# Nanobody mutations against a hemerythrin-like protein from Terriglobia

Target, a hemerythrin-like metal-binding protein (possibly a single domain): MTDMPLFKWTKAHAVFVNEVDAQHQNLFRMADELHRAILGGADTARTLELLKALIAAAEDHFTYEERLMRASEYAAYPWHKQQHDTVRKRAAQFVPRIESGEGEAAILLLEFLSGWLKDHTSLTDRMLGAHLRNYYRLRSLAS

Starting nanobody: DVQLVESGGGLVQPGGSLRLSCAASESISSFLLMAWYRQGPGEQRELVAVIYRSGITYYADSVKGRFTISRDNAKNMVYLLMSNLRPEDTAVYYCNRNFKEPWGQGTQVTVSS

Co-folded model of the target and the binder:
């Protein structure tokens, strides 16, 4: 069985912070499930169910990362949070469009998410990962 | 609405080859993906192959290694090259963007043993 290539987590996406990587893997899995459901002809109700679950998981993930960033005094926190806020805003704009039955709104949101997830994990979260690993190492040395 | 017209089906012997074509009424270069589906007698429509805007492809396990999806953005065409055909590949083949109405008439592929 082969995962759809648009939302497949691989070691190239790793940021080497265990809980962050686990949450990323879960988000990729949920996005893949939604994408496969749409390709298989899922109706609006099923599509919204999967999308809302994905949005909720993404919100939990963003809150988790933002908490870590604040606790570790991450200098790039405002810039990183802005990346999260872009997704929050886009999801808020797309859910009503999908609920109203607008044509390809769900696929357009998935297209945006695929690009965003790839860019966010490959640069933005990798920077955070490096920061967190260093932060924990220095605190360990100081104890 | 995007109109999609499938062609290139026919009767072939097992092990034979066919190339299916899908002509689109609008530019396909902006679509996230294009896909081939098939529906056998008494069966539900199933996904066969996908080609994404990026050029990445995906194939159902039953056709992997035997079928190749491709597209020509300049001609507004999507193709499915089918090789080493088997009786179980007998179906009406449809192209579509993401399992949406309206479907084309499809093109019949029959592999007779």

The target site combines an N-terminal loop (M1 to L6), a helix end (H35, I38, L39 and G40, followed by loop residue G41), and a helical face (E104, A106, I107, L110, E111 and S114, preceded by loop residue G103).

All structures and outcomes here are computed predictions, not measurements. Mutations are always in the binder, and numbering runs sequentially along each chain rather than by an antibody scheme. The starting nanobody, the first lead, has no reliable modelled position on the target.

## V to I at position 50, Y to E at position 58

The predicted effect of these CDR2 mutations is unfavorable for binding. They enlarge one aliphatic side chain and trade an aromatic ring for a negative charge. Neither design docks convincingly, so contacts cannot explain the difference. The starting sequence stays the lead.

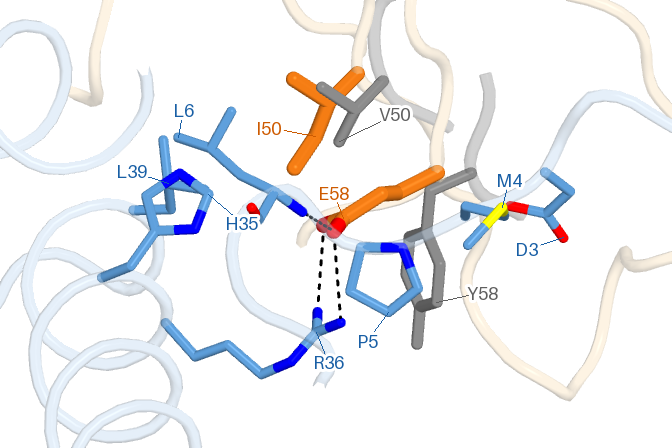
V to I at position 50 and Y to E at position 58, with old side chains gray, new ones orange, and target residues, including M4, P5 and L39, blue. Throughout, dashed lines are the polar contacts of just the one model drawn; the discussion ignores those that don't recur across predictions.

## L to F at position 32, N to G at position 98

This variant is predicted to bind far more tightly than the current lead, and replaces it. A defined pose now appears. Binder F32, in CDR1, lies against target L6, I107, L110 and E111, a largely hydrophobic patch that suits a broad ring. Binder G98, in CDR3, only grazes target I38, L39 and I107. Glycine may let the loop approach more closely, but the gain cannot be assigned to either mutation alone.

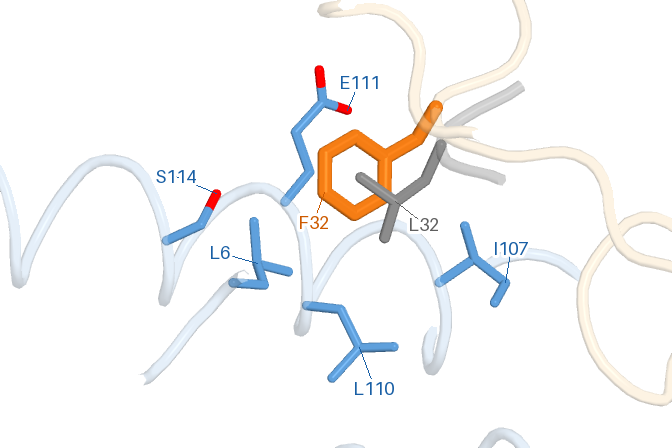
L to F at position 32, with target L6, I107, L110, E111 and S114.

## F to M at position 32, T to L at position 57

Applied to the current lead, this pair strongly disfavors predicted binding. Methionine keeps target I107 and reaches L108, but gives up L6, L110 and E111. Position 57 is marginal to the interface with either residue. Binder I56 also leaves target P5, and binder D61 loses a hydrogen bond to target T2. A flexible chain may span the hydrophobic patch less well than a ring.

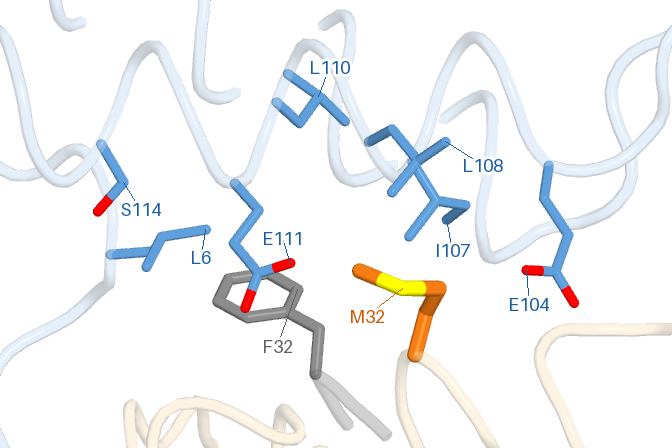
F to M at position 32, with target L6, I107, L108, L110 and E111.

## R to L at position 53

The computed effect is highly unfavorable for binding. Binder R53, in CDR2, forms a salt bridge with target E111, whereas leucine finds no lasting contact. As this is the only mutation, losing the charge pair is the likely cause.

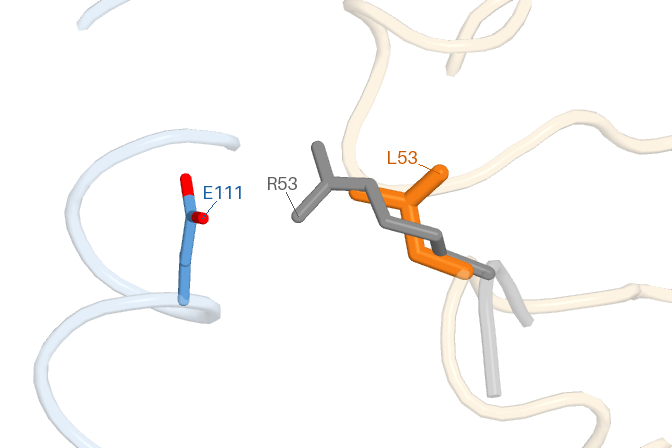
R to L at position 53, with target E111.

## F to L at position 32, F to Y at position 99

This binder is expected to be much looser than the current lead. The pose moves, with leucine meeting target E104, I107 and L108. In CDR3, tyrosine keeps target G40 and G41 but lacks phenylalanine's contact with L39.

Binder L33, V50 and Y58 find new partners, while the contacts from binder Y52, R53 and I56 to target H35, E111 and P5, respectively, disappear. The new packing apparently does not compensate, and either mutation could be responsible.

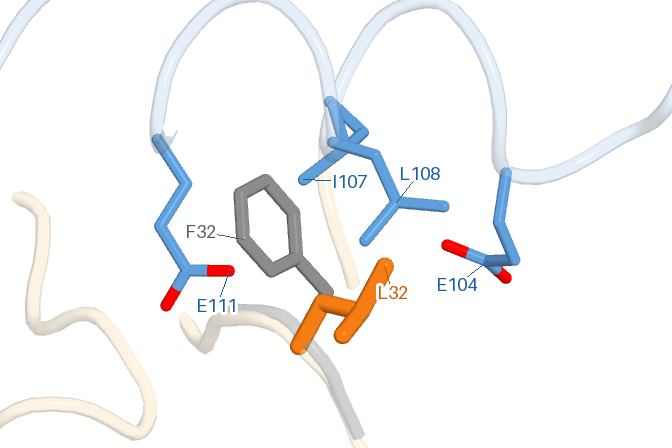
F to L at position 32, with the earlier binder overlaid on the variant's pose beside target E104, I107, L108 and E111.

## Y to M at position 52, F to T at position 99

On the current lead, these mutations are predicted to disfavor binding heavily. In the lead, binder Y52 rests against target L6 and H35 and hydrogen bonds to the histidine, while binder F99 covers target L39 to G41. With both rings replaced, no dependable pose remains, and their separate contributions cannot be read from this variant.

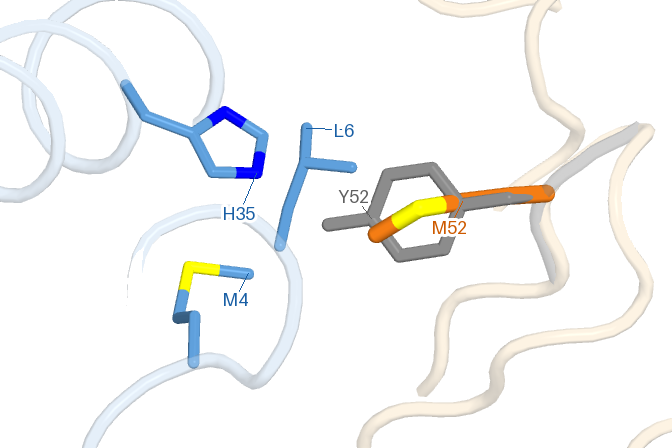
Y to M at position 52, overlaid on the earlier design's pose with target M4, L6 and H35.

## Y to W at position 58, K to R at position 100

The modelled effect is favorable for binding, and both mutations are carried forward. Tryptophan keeps tyrosine's packing against target M4 and P5, extends to M1, and hydrogen bonds to the backbone of T2. A larger ring with its own donor plausibly suits this loop.

Arginine exchanges lysine's salt bridge with target E104 for a hydrogen bond to the backbone of target G103 and contact with I107. Either mutation, or both, could supply the gain.

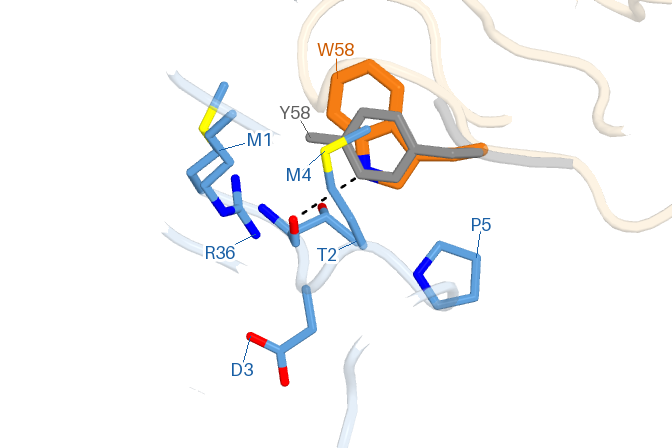
Y to W at position 58, with target M1 to P5 and R36.

## I to T at position 56, R to K at position 100

Predicted binding is on par with the current lead, which is retained. Threonine sits against target P5 as isoleucine does. Lysine restores the salt bridge to target E104 in place of arginine's contacts with G103 and I107. Both basic residues therefore seem workable. This hints that binder W58 matters more in the preceding gain, although the two mutations here could offset each other.

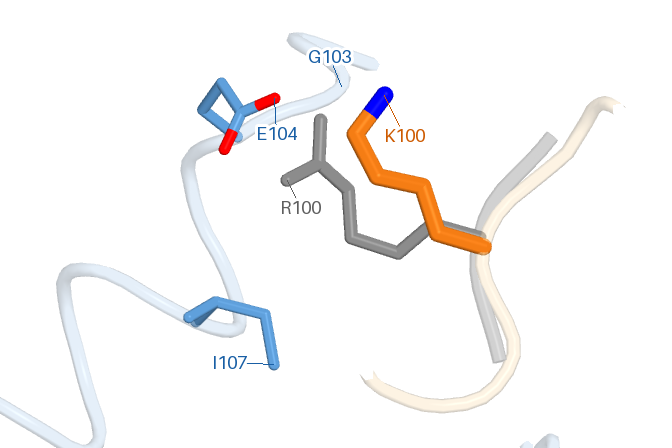
R to K at position 100, with target G103, E104 and I107.

## Y to I at position 52

Applied alone to the current lead, this mutation sharply disfavors computed binding. The nanobody can no longer be placed with confidence. Short, branched isoleucine probably cannot reproduce tyrosine's fit against target L6 and H35, and its side chain cannot hydrogen bond to the histidine.

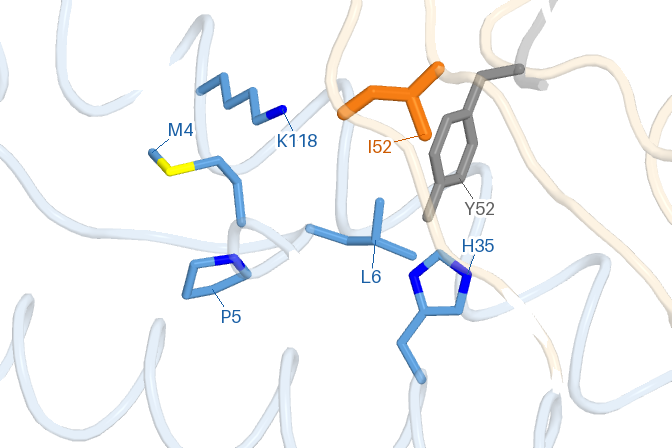
Y to I at position 52, with target M4, P5, L6 and H35.

## F to S at position 32, R to L at position 97

The expected effect is very unfavorable for binding. Serine hydrogen bonds to target E111 but gives up the ring's hydrophobic packing. Leucine at position 97 loses arginine's salt bridge to target E104 and makes no stable contact instead. Binder Y52, D61 and R100 also lose interactions. Both the missing ring and the missing charge are plausible causes.

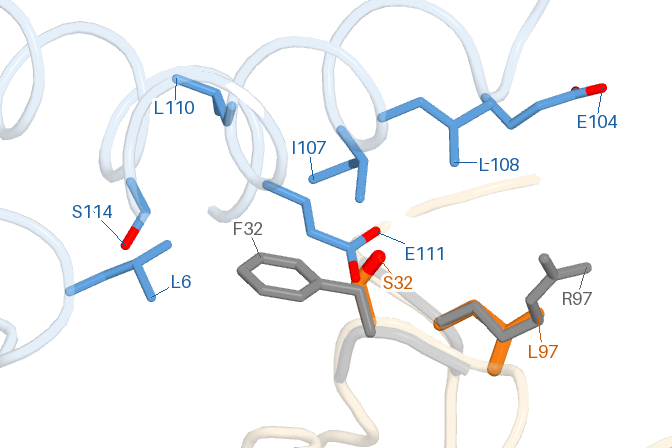
F to S at position 32 and R to L at position 97, with target L6, E104, I107, L110 and E111.

## Y to F at position 52, R to I at position 100

This variant is modelled as far looser than the current lead. Phenylalanine keeps target L6 but loses both packing and hydrogen bonding with H35. Isoleucine keeps target I107 but not the backbone bond to G103.

Elsewhere, binder F32 leaves target L6, binder I56 leaves target P5, and the hydrogen bond from binder W58 moves from target T2 to M4. The tyrosine hydroxyl may help align the interface, although the second mutation prevents a firm conclusion.

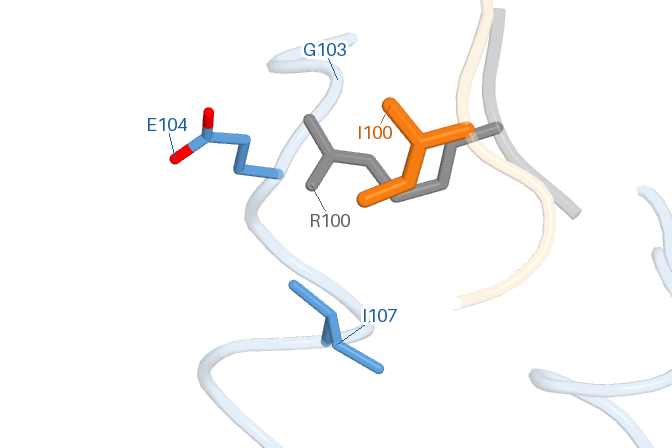
R to I at position 100, with target G103, E104 and I107.

## Y to H at position 52, G to A at position 98

Introduced into the current lead, this pair greatly disfavors predicted binding. No well-defined pose survives. Histidine is aromatic and can hydrogen bond, but may be too short to reach target H35 as tyrosine does. Alanine adds a methyl group close to target I38, L39 and I107, where room may be limited.

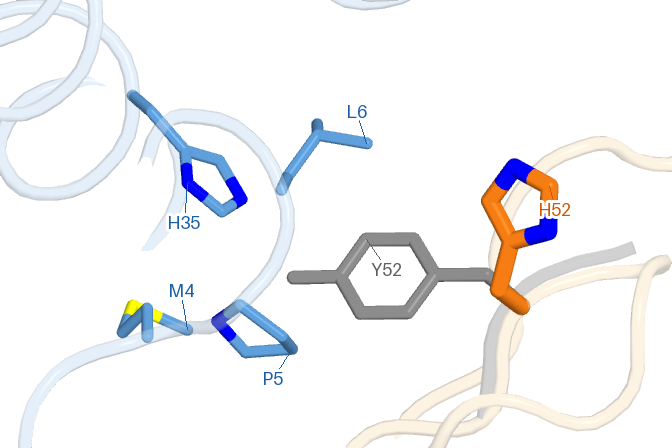
Y to H at position 52, overlaid on the earlier design's pose with target M4, P5, L6 and H35.

## W to H at position 58, F to V at position 99

The computed effect is strongly unfavorable for binding. Histidine only brushes target D3 and L39, giving up tryptophan's hold on the N-terminal loop. Valine leaves target L39 to G41 and skims G103 and I107. The nanobody repositions, separating binder F32 from target L6, and binder L33 and Y37 from target L39. The smaller side chains together seem unable to support the earlier pose.

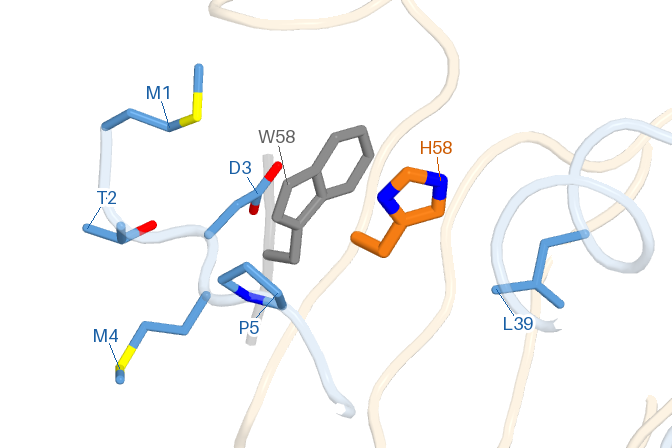
W to H at position 58, with target M1 to P5 and L39.

## F to D at position 99

The binder is predicted to be much looser than the current lead, and its placement becomes uncertain. Phenylalanine lies over target L39, G40 and G41, where the glycines expose backbone that a flat ring can cover. Aspartate offers little nonpolar surface, and its charge is probably costly to bury there.

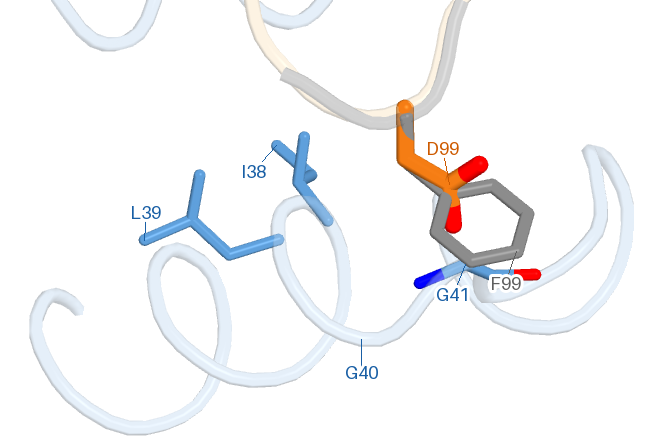
F to D at position 99, with target I38, L39, G40 and G41.

## Y to V at position 59

Applied to the current lead, this mutation favors predicted binding and is carried forward. Both tyrosine and valine make only glancing contact with target T2, so the contacts do not explain the gain. An indirect effect on neighboring binder W58 is possible but unproven.

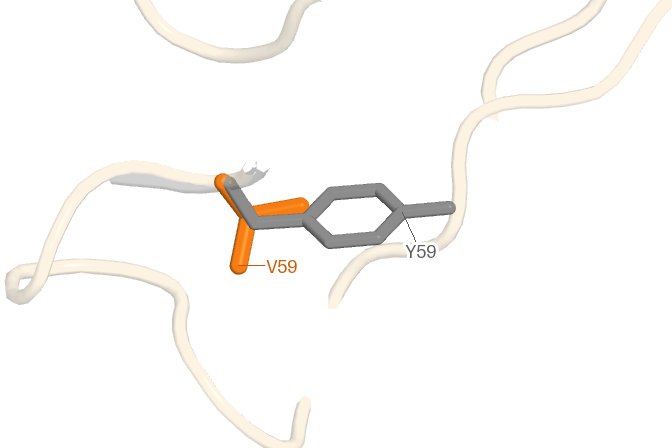
Y to V at position 59, with no target residue near enough to draw.

## L to F at position 33, G to V at position 98

The modelled effect is unfavorable for binding. Phenylalanine keeps leucine's contact with target L39 and adds L110, while valine presses against target I107, which glycine only grazes. However, binder F99 loses target L39, and binder R100 shifts its packing from target I107 to G103. The added bulk may be displacing useful neighbors.

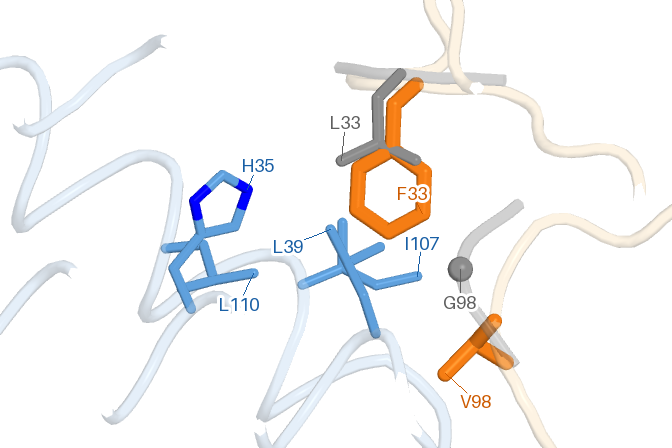
L to F at position 33 and G to V at position 98, with target H35, L39, I107 and L110.

## F to R at position 32

This binder is expected to be far looser than the current lead. Arginine contacts target I107 and L108 and forms a salt bridge with E111, but abandons L6 and L110. Binder R53 meanwhile loses its own bridge to that glutamate. The mutation thus appears to sacrifice hydrophobic packing merely to replace an existing charge pair.

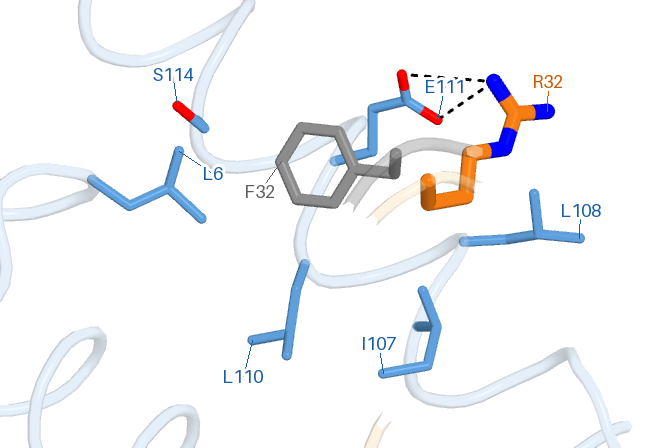
F to R at position 32, with target L6, I107, L108, L110 and E111.

## F to Y at position 32, V to T at position 50

Made in the current lead, this pair disfavors predicted binding. Tyrosine keeps phenylalanine's partners and adds target S114. Threonine, like valine, lies at the fringe of target M4 and L39, and binder Y52 loses contact with target P5. These changes explain little, though either new hydroxyl could be poorly accommodated near nonpolar residues.

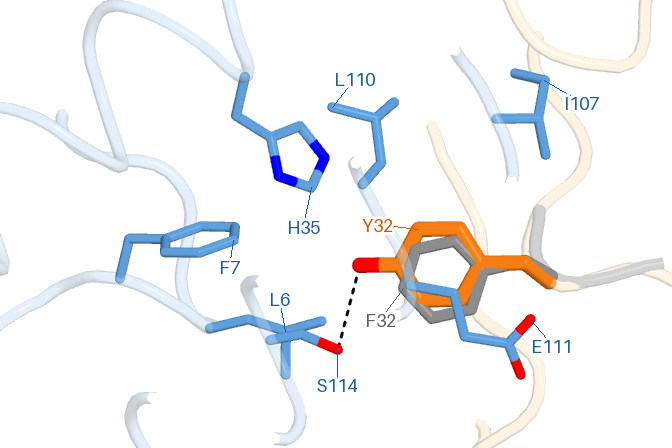
F to Y at position 32, with target L6, I107, L110, E111 and S114.

## The final design and what the target wants

The best design overall is the lead obtained with Y to V at position 59: DVQLVESGGGLVQPGGSLRLSCAASESISSFFLMAWYRQGPGEQRELVAVIYRSGITWVADSVKGRFTISRDNAKNMVYLLMSNLRPEDTAVYYCNRGFREPWGQGTQVTVSS

It also carries L to F at position 32, Y to W at position 58, N to G at position 98 and K to R at position 100. Its predicted binding is far better than that of the starting nanobody, and its interface is modelled with confidence.

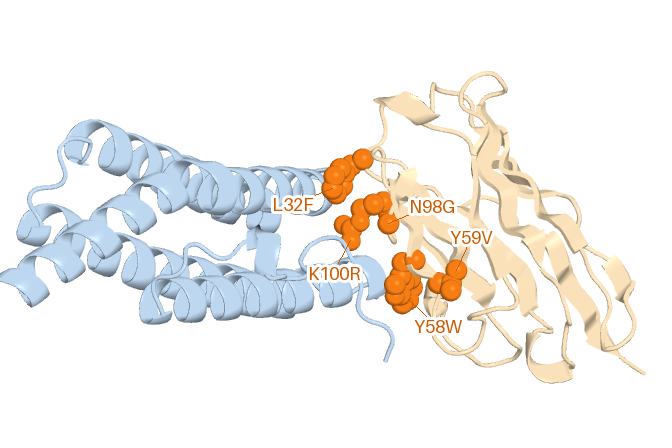
The final complex, with the target pale blue, the binder pale orange, and side chains that differ from the start as orange spheres.

The predictions favor an interface built on aromatic side chains: binder F32 across target L6, I107 and L110, binder Y52 hydrogen bonded to target H35, and binder F99 over target L39 to G41. Single mutations support the importance of each. Binder W58 along the target's N-terminal loop also appears favored, on evidence from paired mutations.

Around these rings, the predictions favor positive charges facing the target's glutamates: binder R53 for target E111 and, less certainly, binder R97 for target E104. Position 100 seems to accept R or K, and position 56 I or T. Valine is preferred to tyrosine at position 59, and glycine is the best-supported choice at position 98. Binder L33, Y37 and L47 meet target L39, and binder D61 hydrogen bonds to target M1 and T2, though none is tested alone.

The predictions argue against replacing the central rings with small or charged residues, removing the salt-bridging arginines, or adding bulk at positions 33 and 98 together. Even adding or removing a ring hydroxyl deserves caution, as does any new contact that displaces an established one.